Fitting a Helical Minibinder to a Histidine Kinase

The binder covered a broad, mostly helical surface on a histidine kinase from Donghicola eburneus, with hydrophobic side chains interspersed among charged ones. The sequence used here may represent a single domain of the kinase.

Target sequence: MPYSVRIANRFLNHDVLAPLKMSRGALEMATESADADTRELLEIVMARLERISDDIESFAQVGLGALPPRLTSAGTLMSAGDRALARHFENTSFTMYAVDDLSIPSETLYAVIDSVMMRCSAKKLASRADVLLDVDSLNIVLTLQAEGTAPDAFAGRATSGTAKGTFLEEWTNVLLLRHGISLNLTWRAPE

Starting binder, 83 residues: MSRRDRSSDEEREERELEKINIKLIIKFFQEIIADALEIVKLLIKIISSSNGSNQPEYQKVLKRILKVIANIEKMIKKFEARL

The two are predicted to dock like this:
Amino acid sequence: MPYSVRIANRFLNHDVLAPLKMSRGALEMATESADADTRELLEIVMARLERISDDIESFAQVGLGALPPRLTSAGTLMSAGDRALARHFENTSFTMYAVDDLSIPSETLYAVIDSVMMRCSAKKLASRADVLLDVDSLNIVLTLQAEGTAPDAFAGRATSGTAKGTFLEEWTNVLLLRHGISLNLTWRAPE
Amino acid sequence: MSRRDRSSDEEREERELEKINIKLIIKFFQEIIADALEIVKLLIKIISSSNGSNQPEYQKVLKRILKVIANIEKMIKKFEARL
């Protein structure tokens, strides 16, 4: 983990995450005795606190992937991809077309997949995720299958710095560009 | 000759990566502050519109969030100094 990322992560977990979690817990208890109008506002506050907490957890994972290119075996990459998907789904697959070593740290592949899953809230929207890494082009095709309509975030592909987005989008794009990885997101309706 | 060029390029690349990371950290911290400020606005509304036994708890949470914002602002200044 790079020095600045390590310092930031330590600060976030100690001085930000813990107080925010305490605040969410306190407000959750207060909701039980609040009137309907106050309860509605409290639920919005608690949802925002939870979102910040989730973003701090994603920051740590993306930061672990902020590494220089490193030759990594196909088996190690498949294991990392499987682990990243398993955090979010019970039904997953990670496939590589060719079994060659790639100049991608396994931590970087893990961070890219995990960041996309967290950003898209895929656990709530999808029952299955399939990931294909095209070894020749370093193209990651992420296919999510779920009931309902696809969120807007699933219709795009990562681009090289042409659009400003959230921190996770920008950091993920930096990792993709640094390693020559293309990412394509697709949404598959239930069969 | 080749070694010297490679070492200078590697050092420059490391400095550029560190600056990219610092800029992204600052952006993330600013996003947290923006969300926390929205939380502050909602808490003030809750405090001003409710007349219950939960007032001390709402005030305590508000103070905690404001302290978090202040601490994040201090860290942003520290990271900016490294650019």
């Amino acid at each position: 983990m790079p020095y600045s990322v390590r310092i930031a992560n330590r600060f976030l977990n100690h001085d930000v995450l813990a107080p925010l979690k305490m605040s969410r817990g306190a407000l959750e208890m207060a909701t039980e005795s609040a009137d309907a109008d106050t309860r509605e506002l409290l639920e919005i506050v608690m949802a925002r606190l939870e979102r910040i907490s989730d973003d701090i957890e994603s920051f740590a994972q993306v930061g672990l992937g902020a590494l220089p290119p490193r030759l990594t075996s196909a088996g190690t990459l498949m294991s990392a991809g499987d682990r990243a998907l398993a955090r979010h789904f019970e039904n997953t697959s990670f496939t590589m077309y060719a079994v060659d070593d790639l100049s991608i740290p396994s931590e970087t592949l893990y961070a890219v997949i995990d960041s996309v899953m967290m950003r898209c809230s895929a656990k709530k929207l999808a029952s299955r995720a399939d990931v294909l890494l095209d070894v020749d082009s370093l193209n990651i095709v992420l296919t999510l299958q779920a009931e309902g309509t696809a969120p807007d975030a699933f219709a795009g592909r990562a681009t090289s710095g042409t659009a400003k987005g959230t921190f996770l989008e920008e950091w993920t794009n930096v990792l993709l560009l640094r390693h020559g990885i293309s990412l394509n997101l697709t949404w598959r309706a239930p069969e | 000759m080749s070694r010297r060029d490679r070492s200078s390029d590697e050092e420059r690349e490391e400095r550029e990566l560190e600056k990219i990371n610092i800029k992204l950290i600052i952006k993330f911290f600013q996003e947290i502050i923006a969300d926390a400020l929205e939380i502050v606005k909602l808490l003030i509304k809750i405090i001003s519109s409710s007349n219950g036994s939960n007032q001390p708890e709402y005030q305590k949470v508000l103070k905690r969030i404001l302290k978090v914002i202040a601490n994040i602002e201090k860290m942003i200044k520290k990271f900016e100094a490294r650019l």

The structures, and the effect of every change on binding, were computed rather than measured.

Two binder helices formed the interface. On the first, L24, I25, F28 and F29 lay against a patch containing the target's F11, L12, F59, F167 and W171, while I39, L42 and I46 followed the target helix from L41 to L49. On the second, Y58 and V61 met the target's L27, and I72 and M75 met its F11. Each new design was made from the best so far, called the working design, and compared with it.

In the starting binder, E18D/F28W/E38I was predicted to make little difference to binding. All three changes lay on the first helix. Tryptophan touched the same target residues as phenylalanine, so its larger ring found no new partner. D18 kept a hydrogen bond to the target's S4, and I38 rested against the target's R48 as glutamate had. The changes were not kept.

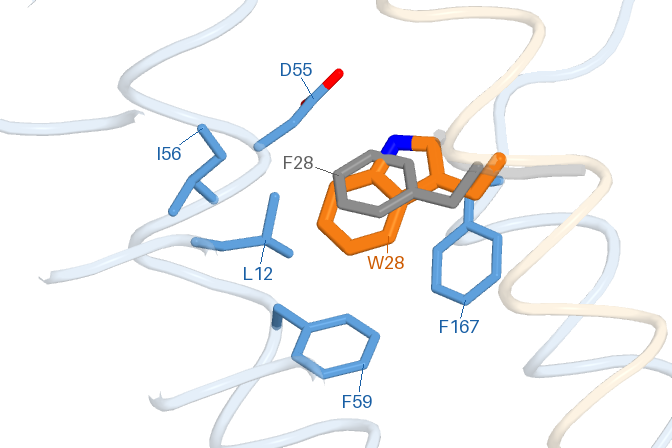
F28W, with the old side chain in gray, the new in orange, and target residues L12, D55, I56, F59 and F167 in blue. The close-ups each come from a single predicted structure, whose polar contacts are dashed; the text counts only contacts that most of the models share.

F28L/I39L/M75K left predicted binding essentially unchanged. The smaller L28 gave up the target's L12, D55 and I56, but retained F59 and F167 and reached W171. L39 added the target's V45, and on the second helix K75 still lay against the target's F11, presumably through its hydrocarbon stem. An aromatic ring at binder position 28 appeared dispensable, but the working design stayed as it was.

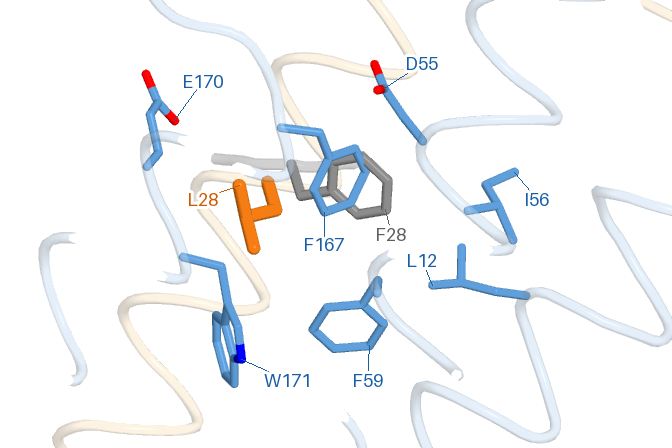
F28L among target residues including L12, F59, F167 and W171.

With E18D/N21F/E57V, the binder was expected to hold the target much as before. Where N21 had touched only the target's V5, phenylalanine also reached P2, A66 and W171. D18 and V57 preserved contacts with the target's S4 and A26, respectively. Broader contact brought no evident benefit, and this design was also set aside.

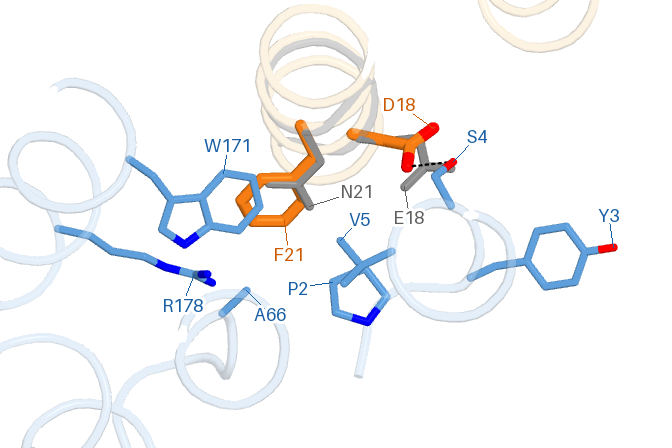
N21F and E18D near the target's P2, S4, V5, A66 and W171.

If E18D/N21Q/F28L were made, the prediction ran, binding would be improved. Glutamine, one methylene longer than asparagine, left the target's V5 to lie against W171 and V174 and hydrogen-bond to R178. D18 exchanged its bond to the target's S4 for a salt bridge with that same arginine, and the binder's L17 gained the target's V174 and L177. L28 retained only the target's F59. Since E18D and F28L had each appeared without benefit, Q21 was a plausible contributor, although it was not tested alone. This became the working design.

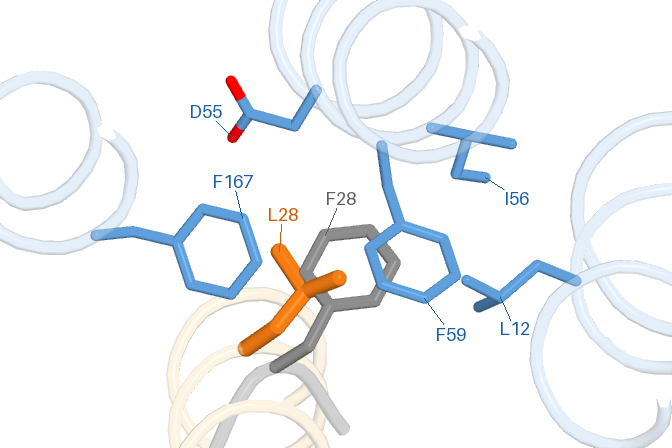
F28L beside the target's L12, D55, I56, F59 and F167.

Recognition of the target was predicted to continue largely unaltered after Q21Y/D35L/F79H. Y21 lost the hydrogen bond to the target's R178 but spread over P2, A66, W171 and V174. L35 traded salt bridges with the target's R48 and R51 for nonpolar contact with R48 and L49, while H79 left the target's I7 and A8 and bonded to the backbone of S4. The binder's D18 salt bridge also disappeared. Gains may have balanced losses, and the changes were not kept.

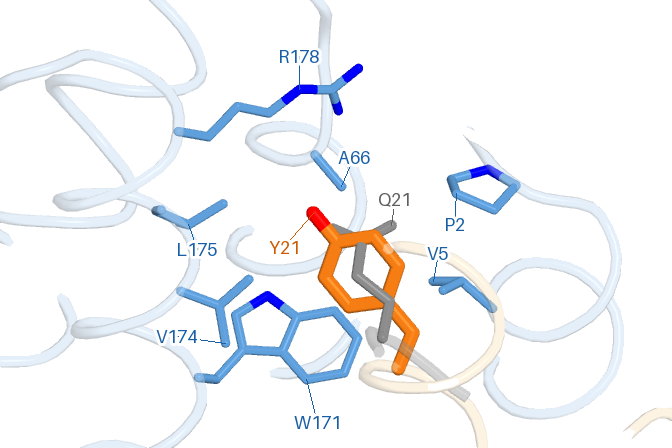
Q21Y with the target's P2, A66, W171, V174 and R178.

In the working design, L17V/Q21M/I22T reduced predicted binding. L17 had rested on the target's V174, L177 and R178, whereas the shorter valine only grazed P2 and R178. M21 kept the target's W171 but lacked an amide to bond with R178, and the binder's D18 lost its salt bridge. A new hydrogen bond from T22 to the target's S4 apparently did not compensate.

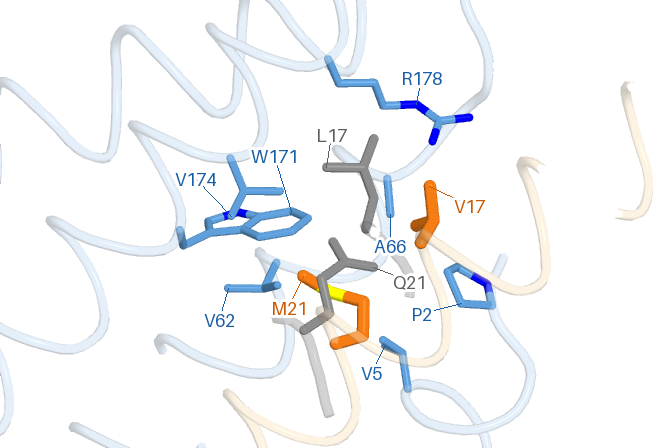
Q21M and L17V near the target's V5, W171, V174 and R178.

Q21M/N71S/M75Q weakened modelled binding to the target. On the second helix, S71 and Q75 both still touched the target's F11, though glutamine is a more polar partner for a ring than methionine. M21 met the target's V62 and W171, and the links from binder positions 18 and 21 to the target's R178 were again absent. This repetition suggested, without proving, that methionine was a poor substitute for Q21.

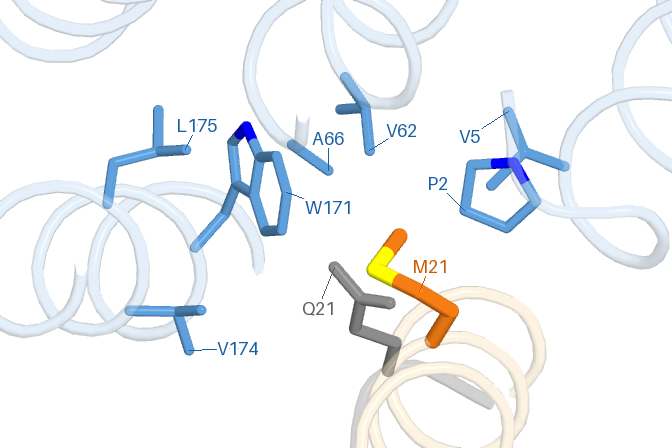
Q21M among target residues including V62, W171 and V174.

Once it carried F29T/I46S/N54D, the binder was predicted to hold the target more loosely. F29 had fitted against the target's A8, F11 and L12, and I46 against its L41 and L42; their small polar replacements scarcely reached either patch. D54 kept a hydrogen bond to the target's S33 but lost A30. Uncovering two hydrophobic patches was a likely cost, though the shares could not be separated.

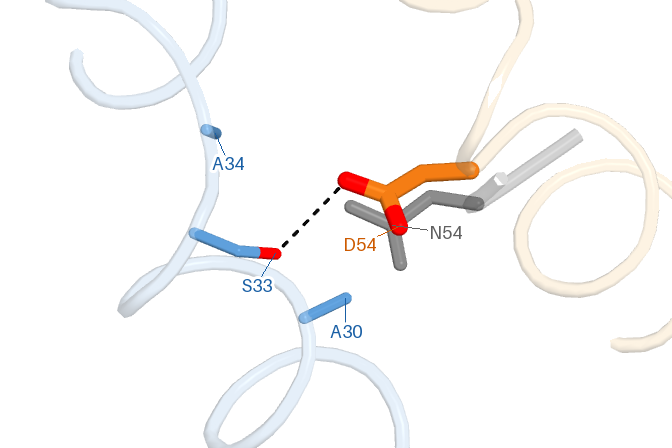
N54D beside the target's A30, S33 and A34.

If I22V/I25V/F29L were made, binding would be compromised, according to the prediction. Each change shortened a hydrophobic side chain on the first helix. V22 drew away from the target's S4, V25 lost the target's S4, V5 and W171, and L29 retained only the target's F11. Hydrophobicity was apparently insufficient without the reach to fill this patch.

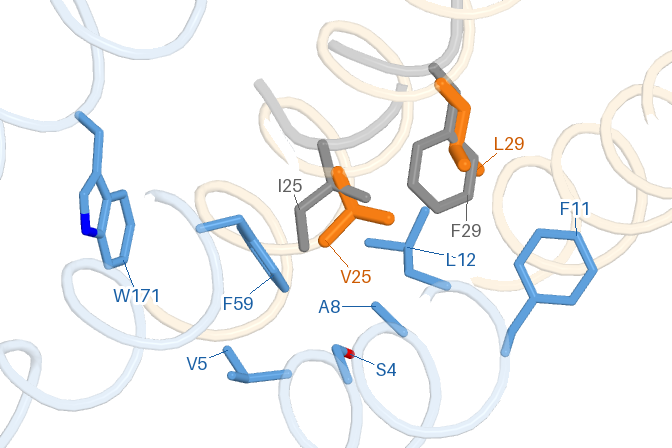
I25V and F29L with the target's V5, A8, F11, L12, F59 and W171.

Recognition was expected to deteriorate with F29V/L43M/R82K. Valine at binder position 29 merely brushed the target's L12, leaving A8 and F11 behind. K82 lost arginine's hydrogen bond to the target's S4 and most of its contact with Y3. M43 added the target's V45 alongside L27, which seemingly could not offset these losses.

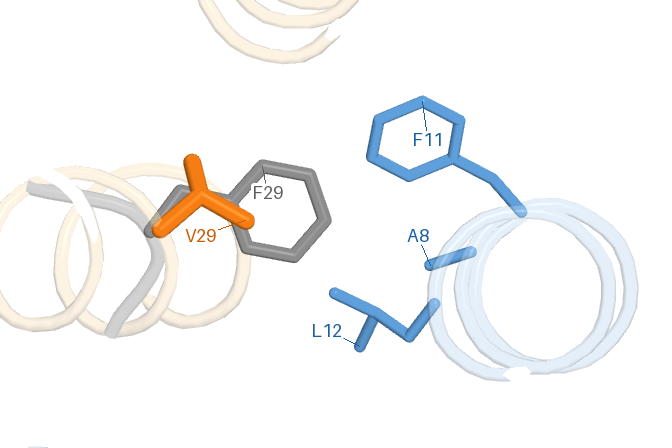
F29V facing the target's A8, F11 and L12.

In this binder, F29R/D35Q/E57F lowered predicted affinity. R29, a charged residue opposite a nonpolar patch, found no lasting contact. Neutral Q35 replaced salt bridges to the target's R48 and R51 with a hydrogen bond to R48, while F57 remained as peripheral as the glutamate before it. Because an earlier design had tolerated losing those bridges, F29R was the likelier cause.

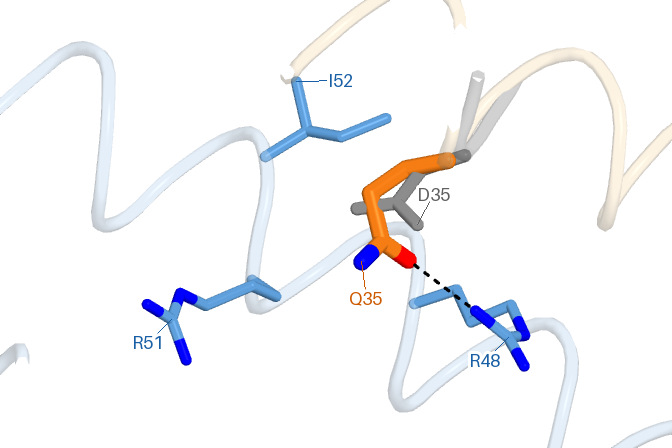
D35Q beside the target's R48, R51 and I52.

Q21L/L24R/M75I weakened computed binding. L21 could not hydrogen-bond to the target's R178, and R24 left the target's E170 and W171 for T166, keeping F167. Although I75 added the target's I7, the binder sat differently, with its I25 losing the target's A8. A charge at position 24 may have suited the aromatic patch poorly, but the shift made individual effects hard to assign.

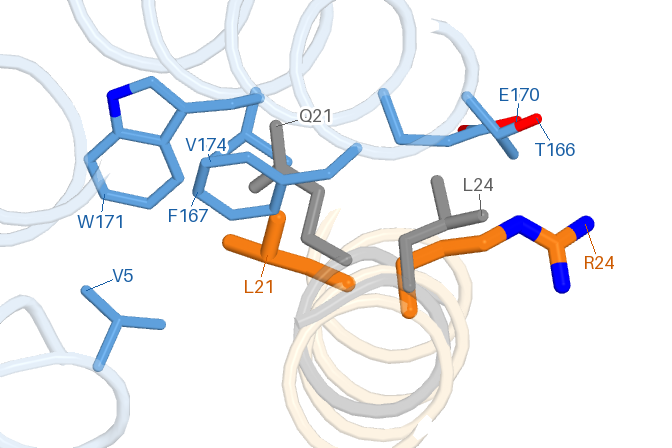
Q21L and L24R, with the old binder laid onto the new pose, near the target's V5, T166, F167, E170 and W171.

With F29M/E31A/N71T in place, the binder was predicted to bind about as before. Methionine, long, flexible and nonpolar, preserved phenylalanine's contacts with the target's A8, F11 and L12, suggesting that coverage mattered more than aromaticity. A31 lost contact with the target's A163 at no apparent cost, and T71 stayed on the target's F11. The working design was retained.

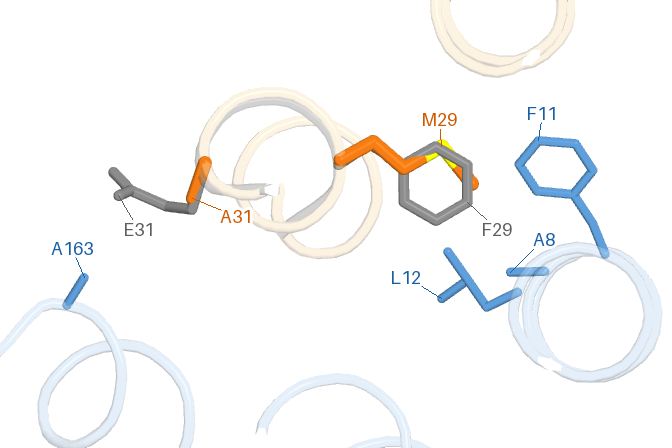
F29M and E31A with the target's A8, F11, L12 and A163.

If F29I/V61Y/I65W were made, predicted binding would be nearly untouched. I29 kept only a glancing contact with the target's L12. On the second helix, however, Y61 added a hydrogen bond to the backbone of the target's L20, and W65 settled against the target's L20, L49 and I52, where isoleucine had hardly reached. These larger residues may have compensated for the loss at position 29. The changes were not carried forward.

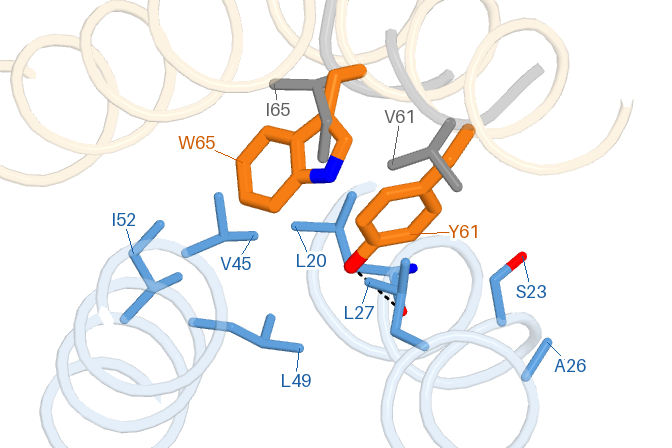
V61Y and I65W near the target's L20, S23, L27, L49 and I52.

Recognition of the target was predicted to improve with E14S/N71K/R82L. K71 lay against the target's F11, as asparagine had, and added a salt bridge to D15; lysine's nonpolar stem and charged tip suit such a pair of neighbours. S14 replaced a salt bridge to the target's R178 with a hydrogen bond, and L82 lost the target's Y3 and the bond to S4. The new bridge was the most plausible source of the gain, though it was not isolated. All three changes entered the working design.

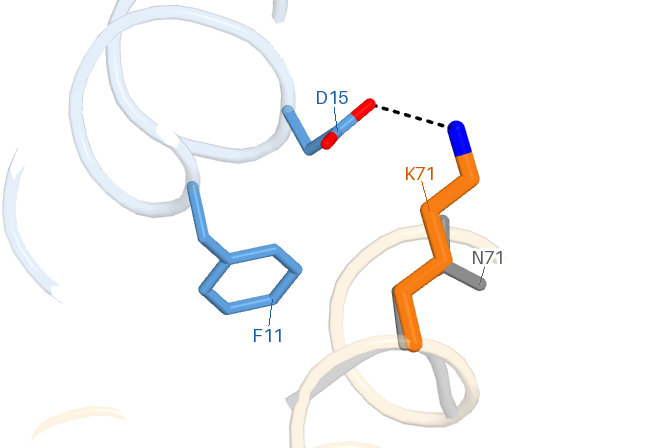
N71K beside the target's F11 and D15.

In the new working design, L24E/E38R/R64E reduced predicted binding. E24 kept leucine's neighbours but brought a negative charge close to the target's E170, and R38 placed a positive one beside the target's R48. E64 lost arginine's hydrogen bond to the target's S23 and its close fit against P19 and M22. Repulsion and lost contact could both have contributed.

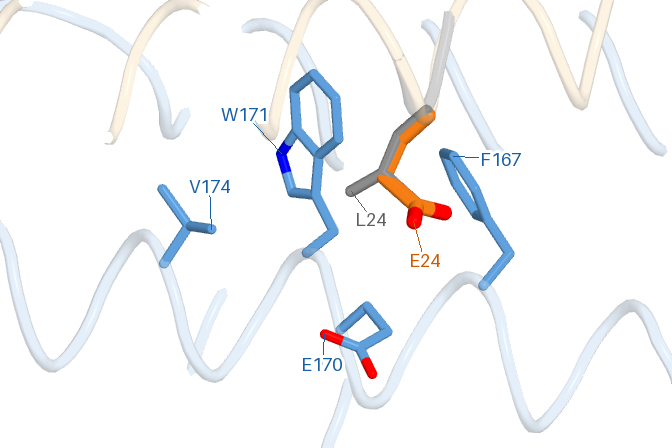
L24E among the target's F167, E170, W171 and V174.

L28V/L43A/E57R weakened predicted binding to the target. On the first helix, V28 kept the target's F167 but fell short of F59, and A43 no longer reached the target's L27. R57 gained contact with the target's A26, while the binder's N54 lost its hydrogen bond to the target's A30. Trimming the two leucines probably removed useful hydrophobic contact.

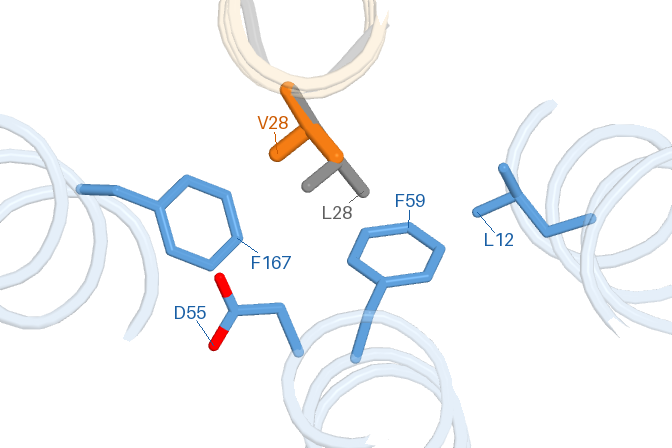
L28V with the target's L12, D55, F59 and F167.

The best design overall therefore carried E14S/E18D/N21Q/F28L/N71K/R82L. It was predicted to bind better than the starting binder, and its interface was modelled with confidence.

Final sequence: MSRRDRSSDEERESRELDKIQIKLIIKLFQEIIADALEIVKLLIKIISSSNGSNQPEYQKVLKRILKVIAKIEKMIKKFEALL

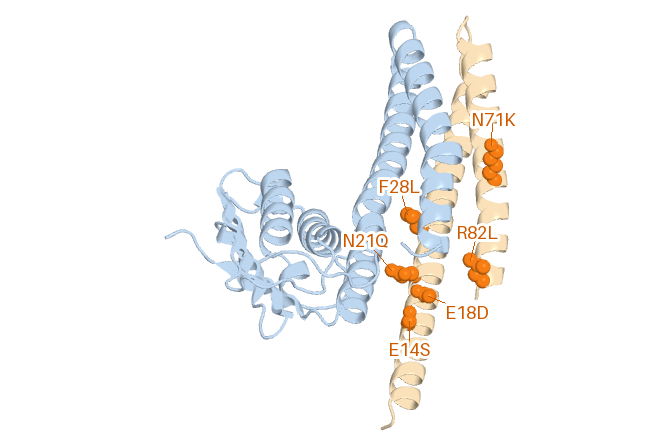
The final complex, with the target in pale blue, the binder in pale orange, and side chains that differ from the start as orange spheres.

Against this target, the predictions favored a hydrophobic face with sufficient reach. On the binder's first helix, L24, I25, L28 and F29 covered the target's aromatic patch, with I39, L42, L43 and I46 extending the interface. Position 28 accepted leucine or an aromatic ring. Position 29 kept its contacts with phenylalanine or methionine; designs with other residues there fared worse, except when isoleucine came with larger side chains on the second helix.

Around that face, the predictions favored matched polar partners: the binder's D18 and Q21 for the target's R178, and its K71 for the target's D15. Tyrosine was tolerated at position 21, whereas designs with methionine or leucine there fared worse. Because changes came in groups, these preferences remained inferences. The predictions argued against shortening the binder's hydrophobic residues at 17, 25, 43 and 46, going below leucine's size at 28, putting charges at 24 or 29, and setting like charges beside the target's E170 and R48.